# Designing a minibinder for a Saccharomonospora FHA domain-containing protein

The target is an FHA domain-containing protein from Saccharomonospora.

Target sequence: PAPGADPYGQQGYGAPGAPPGAPGAPPGMPPGANRPLSAMLQLDDGSNRTYSLKQGGNVVGRGQDADFRLPDTGVSRRHLEVTWDGQSATLADIGSTNGTTVNGTPIQTWQLADGDVIRVGHSSLVFRTQG

Starting binder: SRFRREMVALVVRTMRRFVALNAGRSDPAAVESLAELNARQAEQALRHHGVSRRSARRIMREAEREARRRRGEFSPEERRLARLFFRHLRRLLQ

Backbone model:
């Protein structure tokens, strides 16, 4: 739904004076705003550790030089990289031994969406966005 | 067959996901790159399931036909994104 209220299947209305630059924004979202989003990875193991993505590359792995370190022996020292540009996140497996899945699917690269579940070794990470 | 229907559904789901993630983006080069990435994911998923290139082309055409039959579920921009996804997938499967 379109008319400034959330969900009732709008016919393409926006608020009057909708900002340029985002004509296909989902209903209920401010159109055209260049607002920064934030994004994070949440470790789903009871610890609830989180890692806020920085602009550019973010390495997940067991090694000391990973940006988000996982103490899981099934995770490679440098397992995957998430590239964040402020609006989208792209995950790439960067040569892991055991591979990477997202929502149960083996992948080499993947455009992440809010709520995607990433599995590496015996660990699960949830990708979240907020803005 | 059931397998073929599942593979068509896989392609349609991948297309729908690409559309949902990228509706409203204004940078045409970024959208183009993401369309190629998502189409490659579909091609790789079909290959992972043992689908030959010839069968994959048939599955793609069937998925595209299904998307066109359901075009009322998409805005004009979303239809454009769907067409972009299938253009890239067609190129990958040539």
């Amino acid at each position: 739904p379109a008319p400034g209220a959330d969900p009732y299947g709008q016919q393409g209305y926006g608020a009057p004076g909708a900002p340029p630059g985002a004509p296909g924004a989902p209903p209920g979202m401010p159109p055209g705003a260049n607002r920064p989003l934030s994004a994070m990875l949440q470790l789903d193991d009871g610890s609830n550790r989180t890692y806020s993505l920085k602009q550019g590359g973010n390495v997940v792995g067991r090694g000391q030089d990973a940006d988000f370190r996982l103490p899981d022996t099934g995770v490679s020292r440098r397992h995957l990289e998430v590239t964040w540009d402020g609006q989208s996140a792209t995950l790439a497996d960067i040569g892991s031994t055991n591979g990477t899945t997202v929502n149960g699917t083996p992948i080499q690269t993947w455009q992440l969406a809010d709520g995607d579940v990433i599995r590496v070794g015996h660990s699960s990470l949830v990708f979240r966005t907020q803005g | 067959s059931r397998f073929r229907r599942e593979m068509v559904a896989l392609v349609v789901r991948t297309m729908r996901r690409f559309v949902a993630l990228n509706a409203g983006r204004s940078d045409p080069a970024a959208v183009e790159s993401l369309a190629e990435l998502n189409a490659r994911q579909a091609e790789q998923a079909l290959r992972h399931h043992g689908v030959s290139r010839r069968s994959a082309r048939r599955i793609m055409r069937e998925a595209e036909r299904e998307a066109r039959r359901r075009r009322g579920e998409f805005s004009p921009e979303e239809r454009r994104l769907a067409r972009l996804f299938f253009r890239h997938l067609r190129r990958l499967l040539q």

All structures and binding effects here are computed predictions that experiments would still have to confirm.

## The binder's two helices

Q: Step 1 is p.Arg13Glu + p.Arg16Glu, at binder positions in helix 1 that make no steady target contact. Does this variant hold on more tightly?

A: Seemingly not; its predicted grip loosens drastically, and no reliable pose emerges. Contacts don't explain this, though reversing both charges could disturb the helix or its attraction to the target. The starting design remains the current lead.

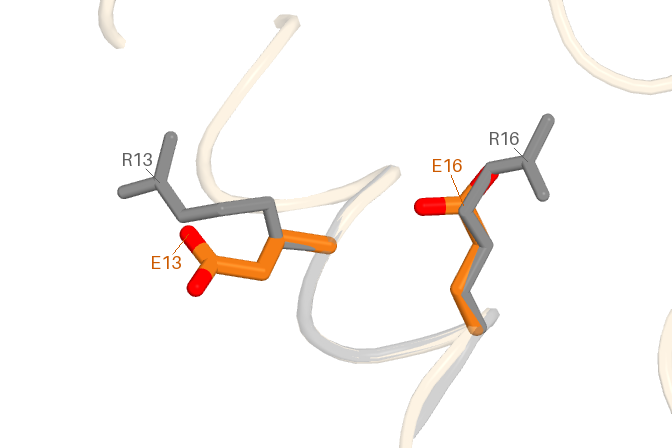
p.Arg13Glu + p.Arg16Glu on the earlier pose, with old side chains gray, new ones orange and no target residue (blue elsewhere) close enough to draw. Here and below, any dashes link polar atoms that lie close in one sampled model; a bond that most other predictions lack is treated as absent in the text.

Q: Step 2 is p.Leu37Thr, in helix 2, where leucine rests against the target's Thr109, Trp110 and Gln111. Would I regret ordering it?

A: No, predicted binding improves, and this becomes the current lead. The binder takes a different pose, with Thr37 against the target's Trp110. A smaller side chain may let the helix settle more comfortably on this strand.

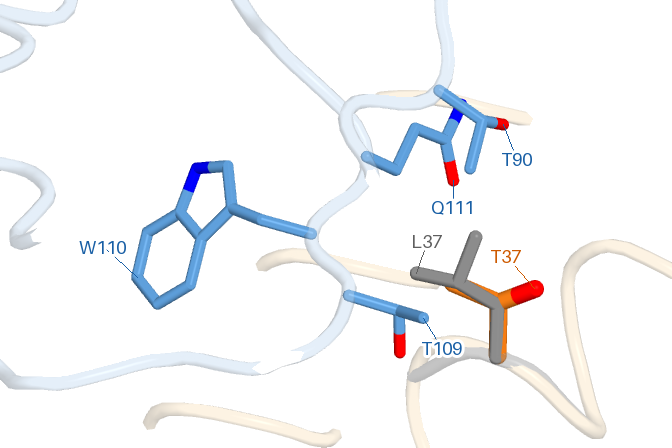
p.Leu37Thr beside the target's Thr90, Thr109, Trp110 and Gln111.

Q: Step 3 is p.Arg40Glu, at a helix 2 residue that only grazes the target's Thr109. Should we expect the binder to improve?

A: No, expect no meaningful change. The pose shifts, but glutamate grazes the same threonine, so charge probably matters little at this edge. The current lead keeps Arg40.

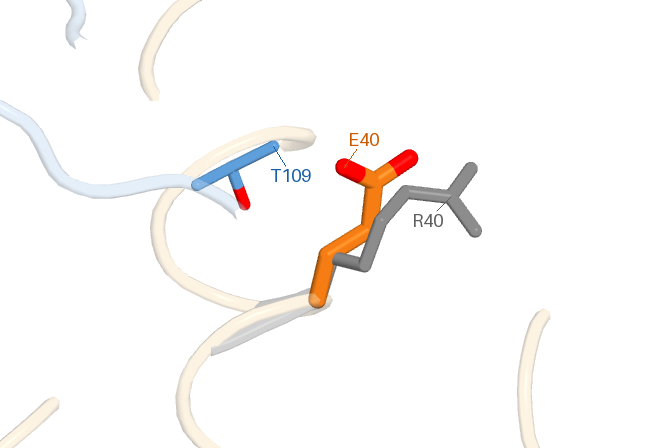
p.Arg40Glu near the target's Thr109.

Q: Step 4 is p.Arg17Ile + p.Gly24Asn. In helix 1, Arg17 lies against the target's Trp110, hydrogen-bonds to its Gln111 backbone and forms a salt bridge with its Asp116. The binder's loop residue Gly24 brushes the target's Asn34. Verdict?

A: Predicted to be strongly detrimental, with no dependable pose, so neither is kept. Isoleucine cannot supply arginine's polar bonds, but losing a flexible loop glycine could also contribute.

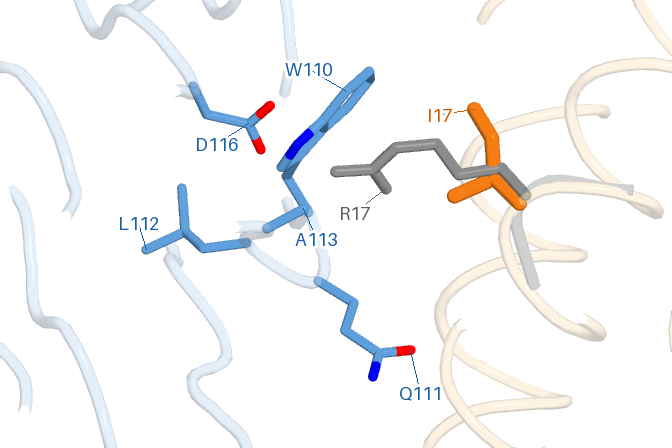
p.Arg17Ile on the earlier pose, near the target's Trp110, Gln111 and Asp116.

Q: Step 5 is p.Arg17Glu + p.His48Asn, changing that same arginine and a helix 2 histidine that leans on the target's Pro106. Does it reduce affinity?

A: Yes, predicted affinity falls sharply, and the current lead stands. The binder cannot be placed with confidence. Glutamate would face the target's Asp116 with a like charge, a plausible cause, although Asn48 may share the blame.

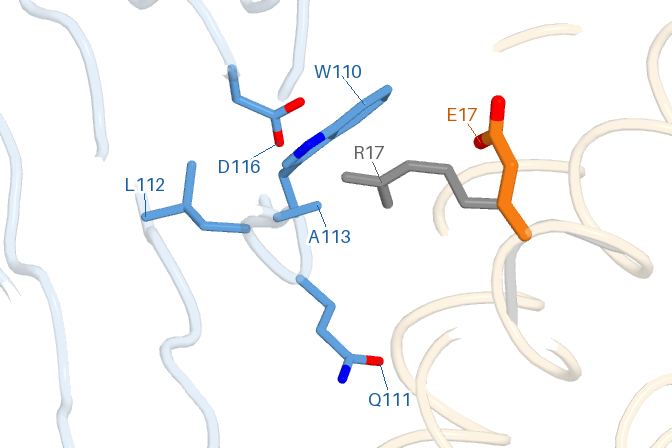
p.Arg17Glu on the earlier pose, near the target's Trp110, Gln111 and Asp116.

## Helix 2 and the target's Pro106 to Trp110 stretch

Q: Step 6 is p.Gln41Ser + p.Gln44Met. These helix 2 glutamines touch the target's Trp110 and Gln108, respectively. Does the variant hold on more tightly?

A: Seemingly yes; its predicted grip improves, making it the current lead. In a shifted pose, Ser41 touches the target's Trp110 and Tyr8, hydrogen-bonds to the Thr109 backbone, and makes a backbone hydrogen bond with Tyr8. Met44 lies against the target's Ile107 and Gln108. The binder's Arg13 also reaches the target's Gly9 and forms a salt bridge with its Asp6. A small polar residue beside a flexible, greasy one may fit this stretch better, but their contributions cannot be separated.

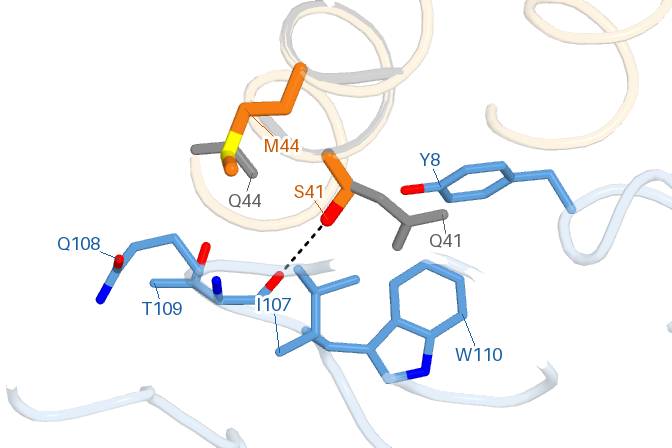
p.Gln41Ser + p.Gln44Met with the target's Tyr8 and Ile107 through Trp110.

Q: Step 7 is p.Glu43Arg + p.His48Val, also in helix 2. Glu43 has no lasting target contact, and His48 now just skims the target's Pro106. Would I regret ordering it?

A: No, predicted binding improves, and both replacements join the current lead. Arg43 still finds no steady partner, while Val48 and the binder's Met44 settle against the target's Pro106. As the pose shifts, the binder's Arg25 gains a salt bridge with the target's Asp85, and Arg13 loses its recent contacts. Nonpolar packing around the proline ring is an appealing explanation, though Arg43 could help indirectly.

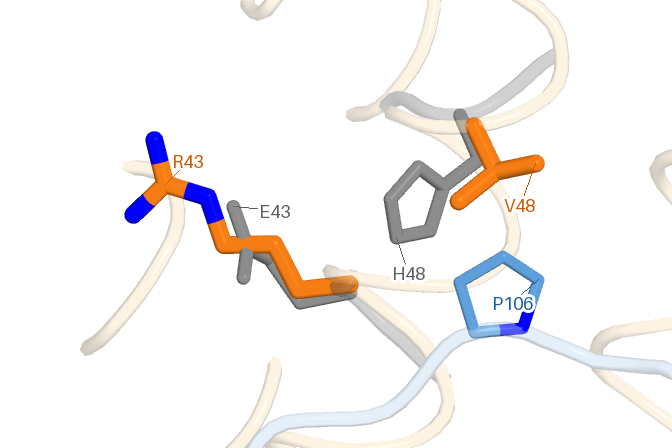
p.Glu43Arg + p.His48Val, with the target's Pro106.

## Around the target's Gln111 and Ser88

Q: Step 8 is p.Leu34Pro + p.Thr37Gln. In helix 2, Leu34 sits against the target's Ser88 and Gln111, and Thr37 now against its Thr109, Trp110 and Gln111. Should we expect improvement?

A: No, expect a steep decline, so both are dropped. No credible pose is found. Proline tends to disrupt helices, and glutamine may crowd a spot where shrinking the side chain helped; either could be responsible.

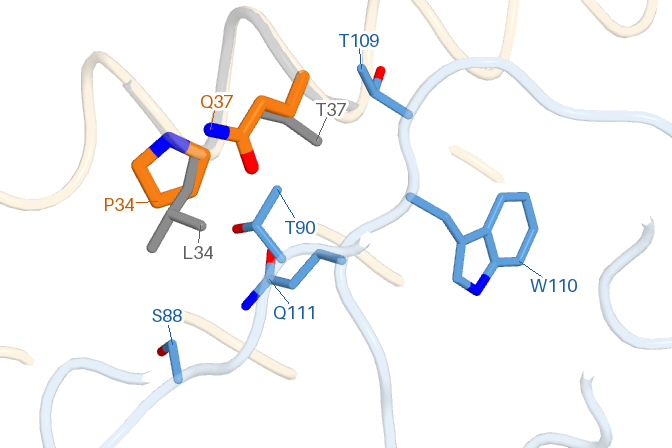
p.Leu34Pro + p.Thr37Gln on the earlier pose, near the target's Ser88, Thr90 and Thr109 through Gln111.

Q: Step 9 is p.Leu21Tyr, where the helix 1 leucine nestles against the target's Gln111 and Ala113. Verdict?

A: Strongly detrimental in the prediction, with no trustworthy pose. The space probably suits a compact nonpolar side chain and cannot take tyrosine's ring and hydroxyl. Leu21 stays.

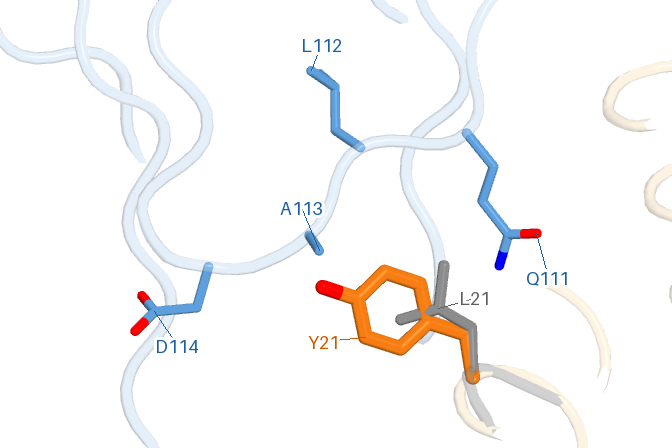
p.Leu21Tyr on the earlier pose, near the target's Gln111 through Asp114.

Q: Step 10 is p.Arg25Trp. This binder loop arginine forms a salt bridge with the target's Asp85, touches its Gln87 and hydrogen-bonds to its Ser88. Does the replacement reduce affinity?

A: Yes, predicted affinity drops heavily, and Arg25 stays. In a shifted pose, tryptophan covers the target's Gln87 and Ser88, and the binder's Thr37 reaches the target's Thr90. That packing apparently cannot make up for the lost salt bridge and hydrogen bond.

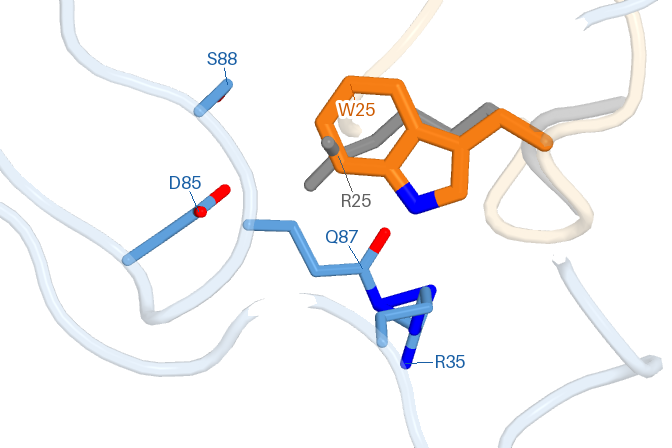
p.Arg25Trp with the target's Arg35, Asp85, Gln87 and Ser88.

Q: Step 11 is p.Leu34Met, at the leucine touching the target's Ser88 and Gln111. Does this variant hold on more tightly?

A: Seemingly not; its predicted grip stays similar. Methionine meets the same residues, as suits a flexible side chain of comparable size. The current lead keeps Leu34.

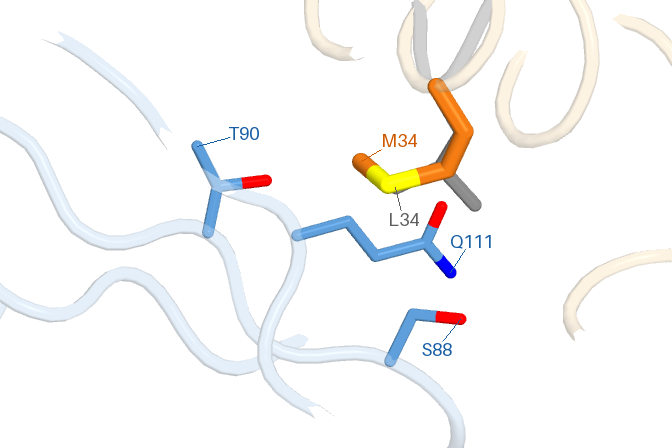
p.Leu34Met beside the target's Ser88, Thr90 and Gln111.

Q: Step 12 is p.Leu21Arg + p.Leu34Gln. Both leucines touch the target's Gln111, with Leu21 also on its Ala113 and Leu34 on its Ser88. Would I regret ordering it?

A: Probably; predicted binding gets far worse, and neither is adopted. The pose becomes uncertain. Long, charged arginine may fit position 21 as poorly as tyrosine does, though this pair cannot single it out.

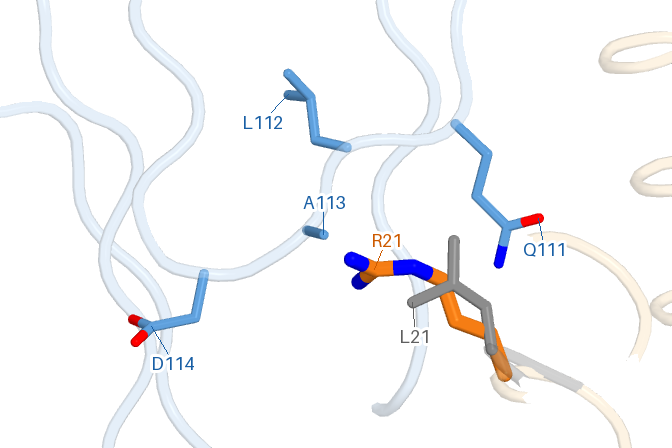
p.Leu21Arg on the earlier pose, near the target's Gln111 through Asp114.

## The target's Trp110 and the surfaces on either side

Q: Step 13 is p.Arg17Leu + p.Val48Tyr. Arg17 engages the target's Trp110, Gln111 backbone and Asp116, while Val48 rests on its Pro106. Should we expect improvement?

A: No, expect a large decline, leaving the current lead in place. No convincing complex is modelled. Leucine gives up the charge and hydrogen bonding at position 17, and tyrosine may also be too bulky beside the proline.

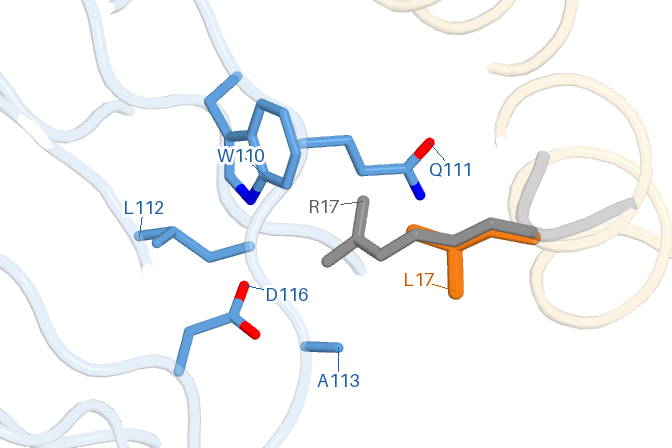
p.Arg17Leu on the earlier pose, near the target's Trp110, Gln111 and Asp116.

Q: Step 14 is p.Arg17Lys + p.Leu34Gln, changing that arginine again along with the leucine on the target's Ser88 and Gln111. Verdict?

A: Predicted to be neutral, so the current lead stands. Lys17 keeps the contact with the target's Trp110 and the bond to its Gln111 backbone, and reaches its Tyr13, but lacks the salt bridge. Gln34 hydrogen-bonds to the target's Ser88 and Thr90 while still touching Gln111. The pose shifts: the binder's Thr37 and Arg40 settle on the target's Thr90 and Thr109, respectively, and Met44 leaves its Pro106. Gains and losses may cancel. Since Gln34 is tolerated here, Arg21 looks the likelier problem in step 12.

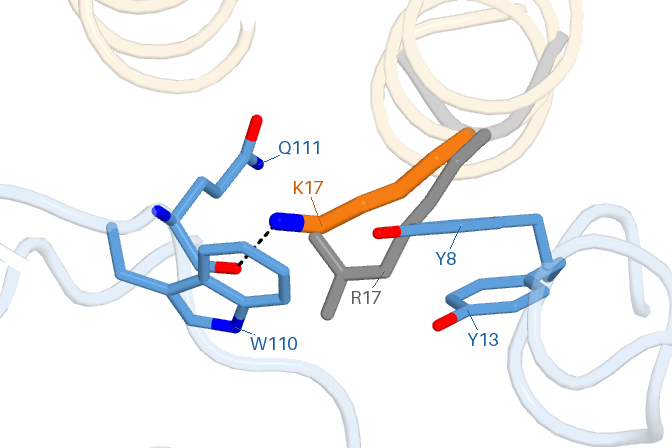
p.Arg17Lys with the target's Tyr8, Tyr13, Trp110 and Gln111.

Q: Step 15 is p.Arg17Lys + p.Met44Thr. Arg17 has its usual partners, the target's Trp110, Gln111 and Asp116, and Met44 lies on the target's Pro106. Does it reduce affinity?

A: Yes, predicted affinity decreases, and the pair is set aside. The pose shifts, with Lys17 making the same contacts as in step 14, while Thr44 only brushes the target's Pro106, Ile107 and Gln108. Threonine may be too short, or lysine may carry a cost that Gln34 previously offset.

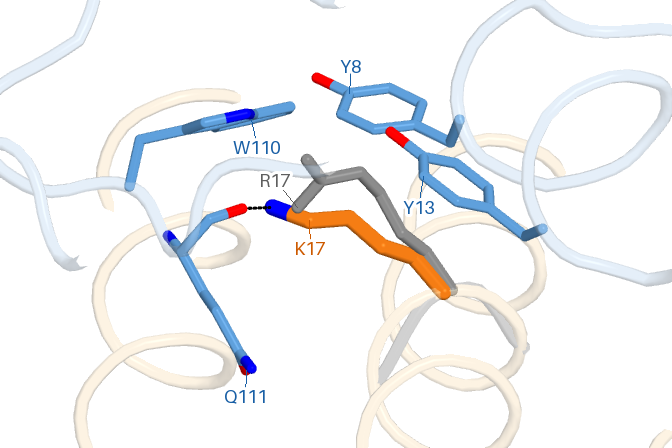
p.Arg17Lys, here paired with p.Met44Thr, near the target's Tyr8, Tyr13, Trp110 and Gln111.

Q: Step 16 is p.Leu34Phe + p.Arg40Leu. Leu34 meets the target's Ser88 and Gln111, and Arg40 grazes its Thr109. Does this variant hold on more tightly?

A: Seemingly not; its predicted grip loosens greatly, so neither is kept. Both new residues touch the same partners, but the pose shifts. The binder's Arg25 loses its salt bridge to the target's Asp85, and its Thr37 and Met44 leave the target's Gln111 and Pro106, respectively. The rigid phenyl ring may wedge the helix away, though Leu40 is not ruled out.

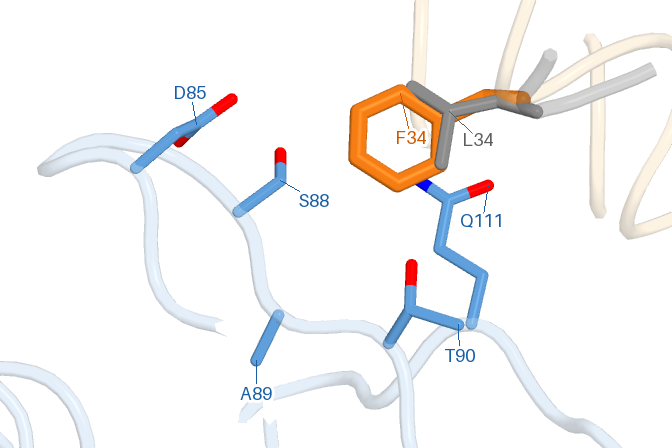
p.Leu34Phe near the target's Asp85, Ser88, Thr90 and Gln111.

## The binder's loop and the target's Asp85

Q: Step 17 is p.Arg25Tyr, at the arginine that pairs with the target's Asp85, touches its Gln87 and hydrogen-bonds to its Ser88. Would I regret ordering it?

A: Probably; predicted binding gets much worse, and Arg25 remains. In a shifted pose, tyrosine hydrogen-bonds to the target's Asp85 and touches its Gln87, but misses Ser88. A neutral hydroxyl seems a poor substitute for a positive charge.

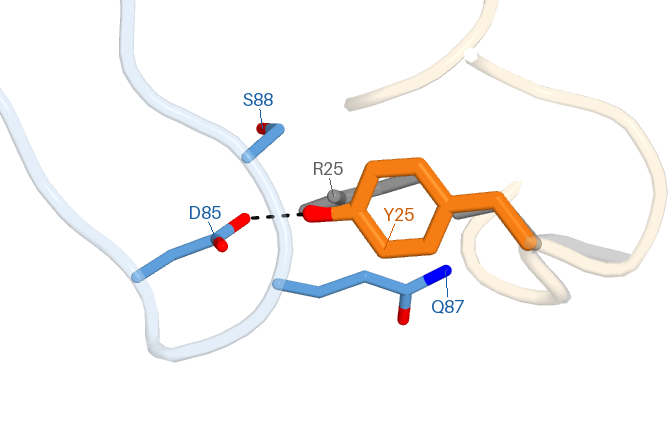
p.Arg25Tyr with the target's Asp85, Gln87 and Ser88.

Q: Step 18 is p.Arg25Glu + p.Arg40Gln. Arg25 engages the target's Asp85, Gln87 and Ser88, while Arg40 skims its Thr109. Should we expect improvement?

A: No, expect a severe decline, and neither is carried forward. The pose shifts and Gln40 hydrogen-bonds to the target's Thr109, but Glu25 has no stable contact. Repulsion from the target's Asp85 is a likely cause, consistent with the other losses at position 25.

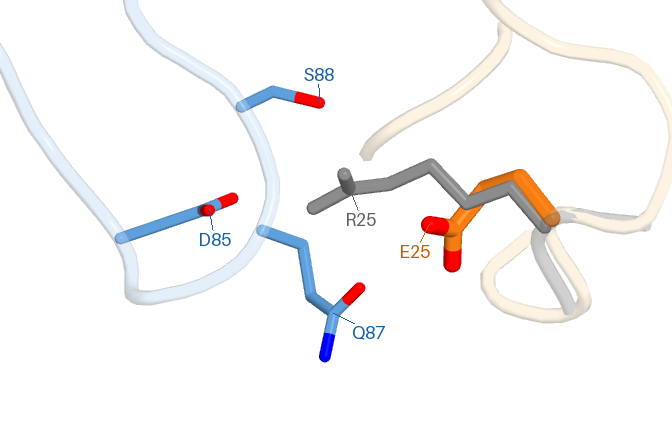
p.Arg25Glu near the target's Asp85, Gln87 and Ser88.

## What this target wants

The best design is the one from step 7, carrying p.Leu37Thr + p.Gln41Ser + p.Glu43Arg + p.Gln44Met + p.His48Val. It is predicted to bind far better than the start, with a confidently modelled interface.

Final binder: SRFRREMVALVVRTMRRFVALNAGRSDPAAVESLAETNARSARMALRVHGVSRRSARRIMREAEREARRRRGEFSPEERRLARLFFRHLRRLLQ

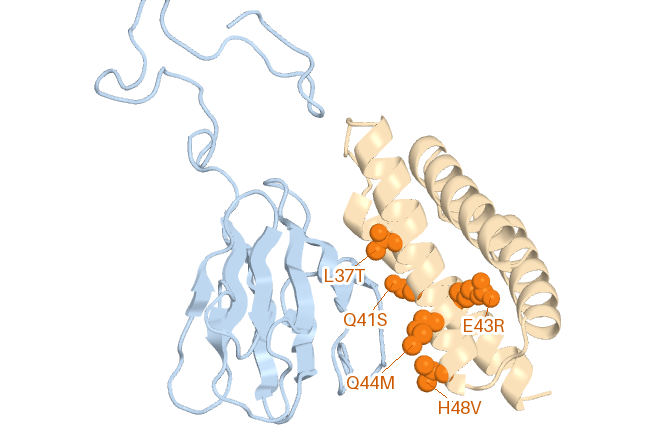
The final complex, with the target pale blue, the binder pale orange and side chains that differ from the start as orange spheres.

The predictions favor arginine at binder positions 17 and 25, facing the target's Asp116 and Asp85. Lysine can serve at 17 alongside Gln34, whereas every variant with a nonpolar or acidic residue there fares badly, always with another replacement present.

Around the target's Gln111, they favor a compact nonpolar Leu21, with the binder's Asn22 and Asn38 supplying hydrogen bonds, though those asparagines are untested. Position 34 accepts leucine or methionine, and glutamine alongside Lys17. Along helix 2, small Thr37 and Ser41 suit the target's Thr109 and Trp110, while nonpolar Met44 and Val48 cover its Pro106.

The predictions argue against bulky residues at binder position 21, aromatic or acidic ones at 25, and reversing the charges at 13 and 16 together. With less certainty, they also discourage proline or phenylalanine at 34.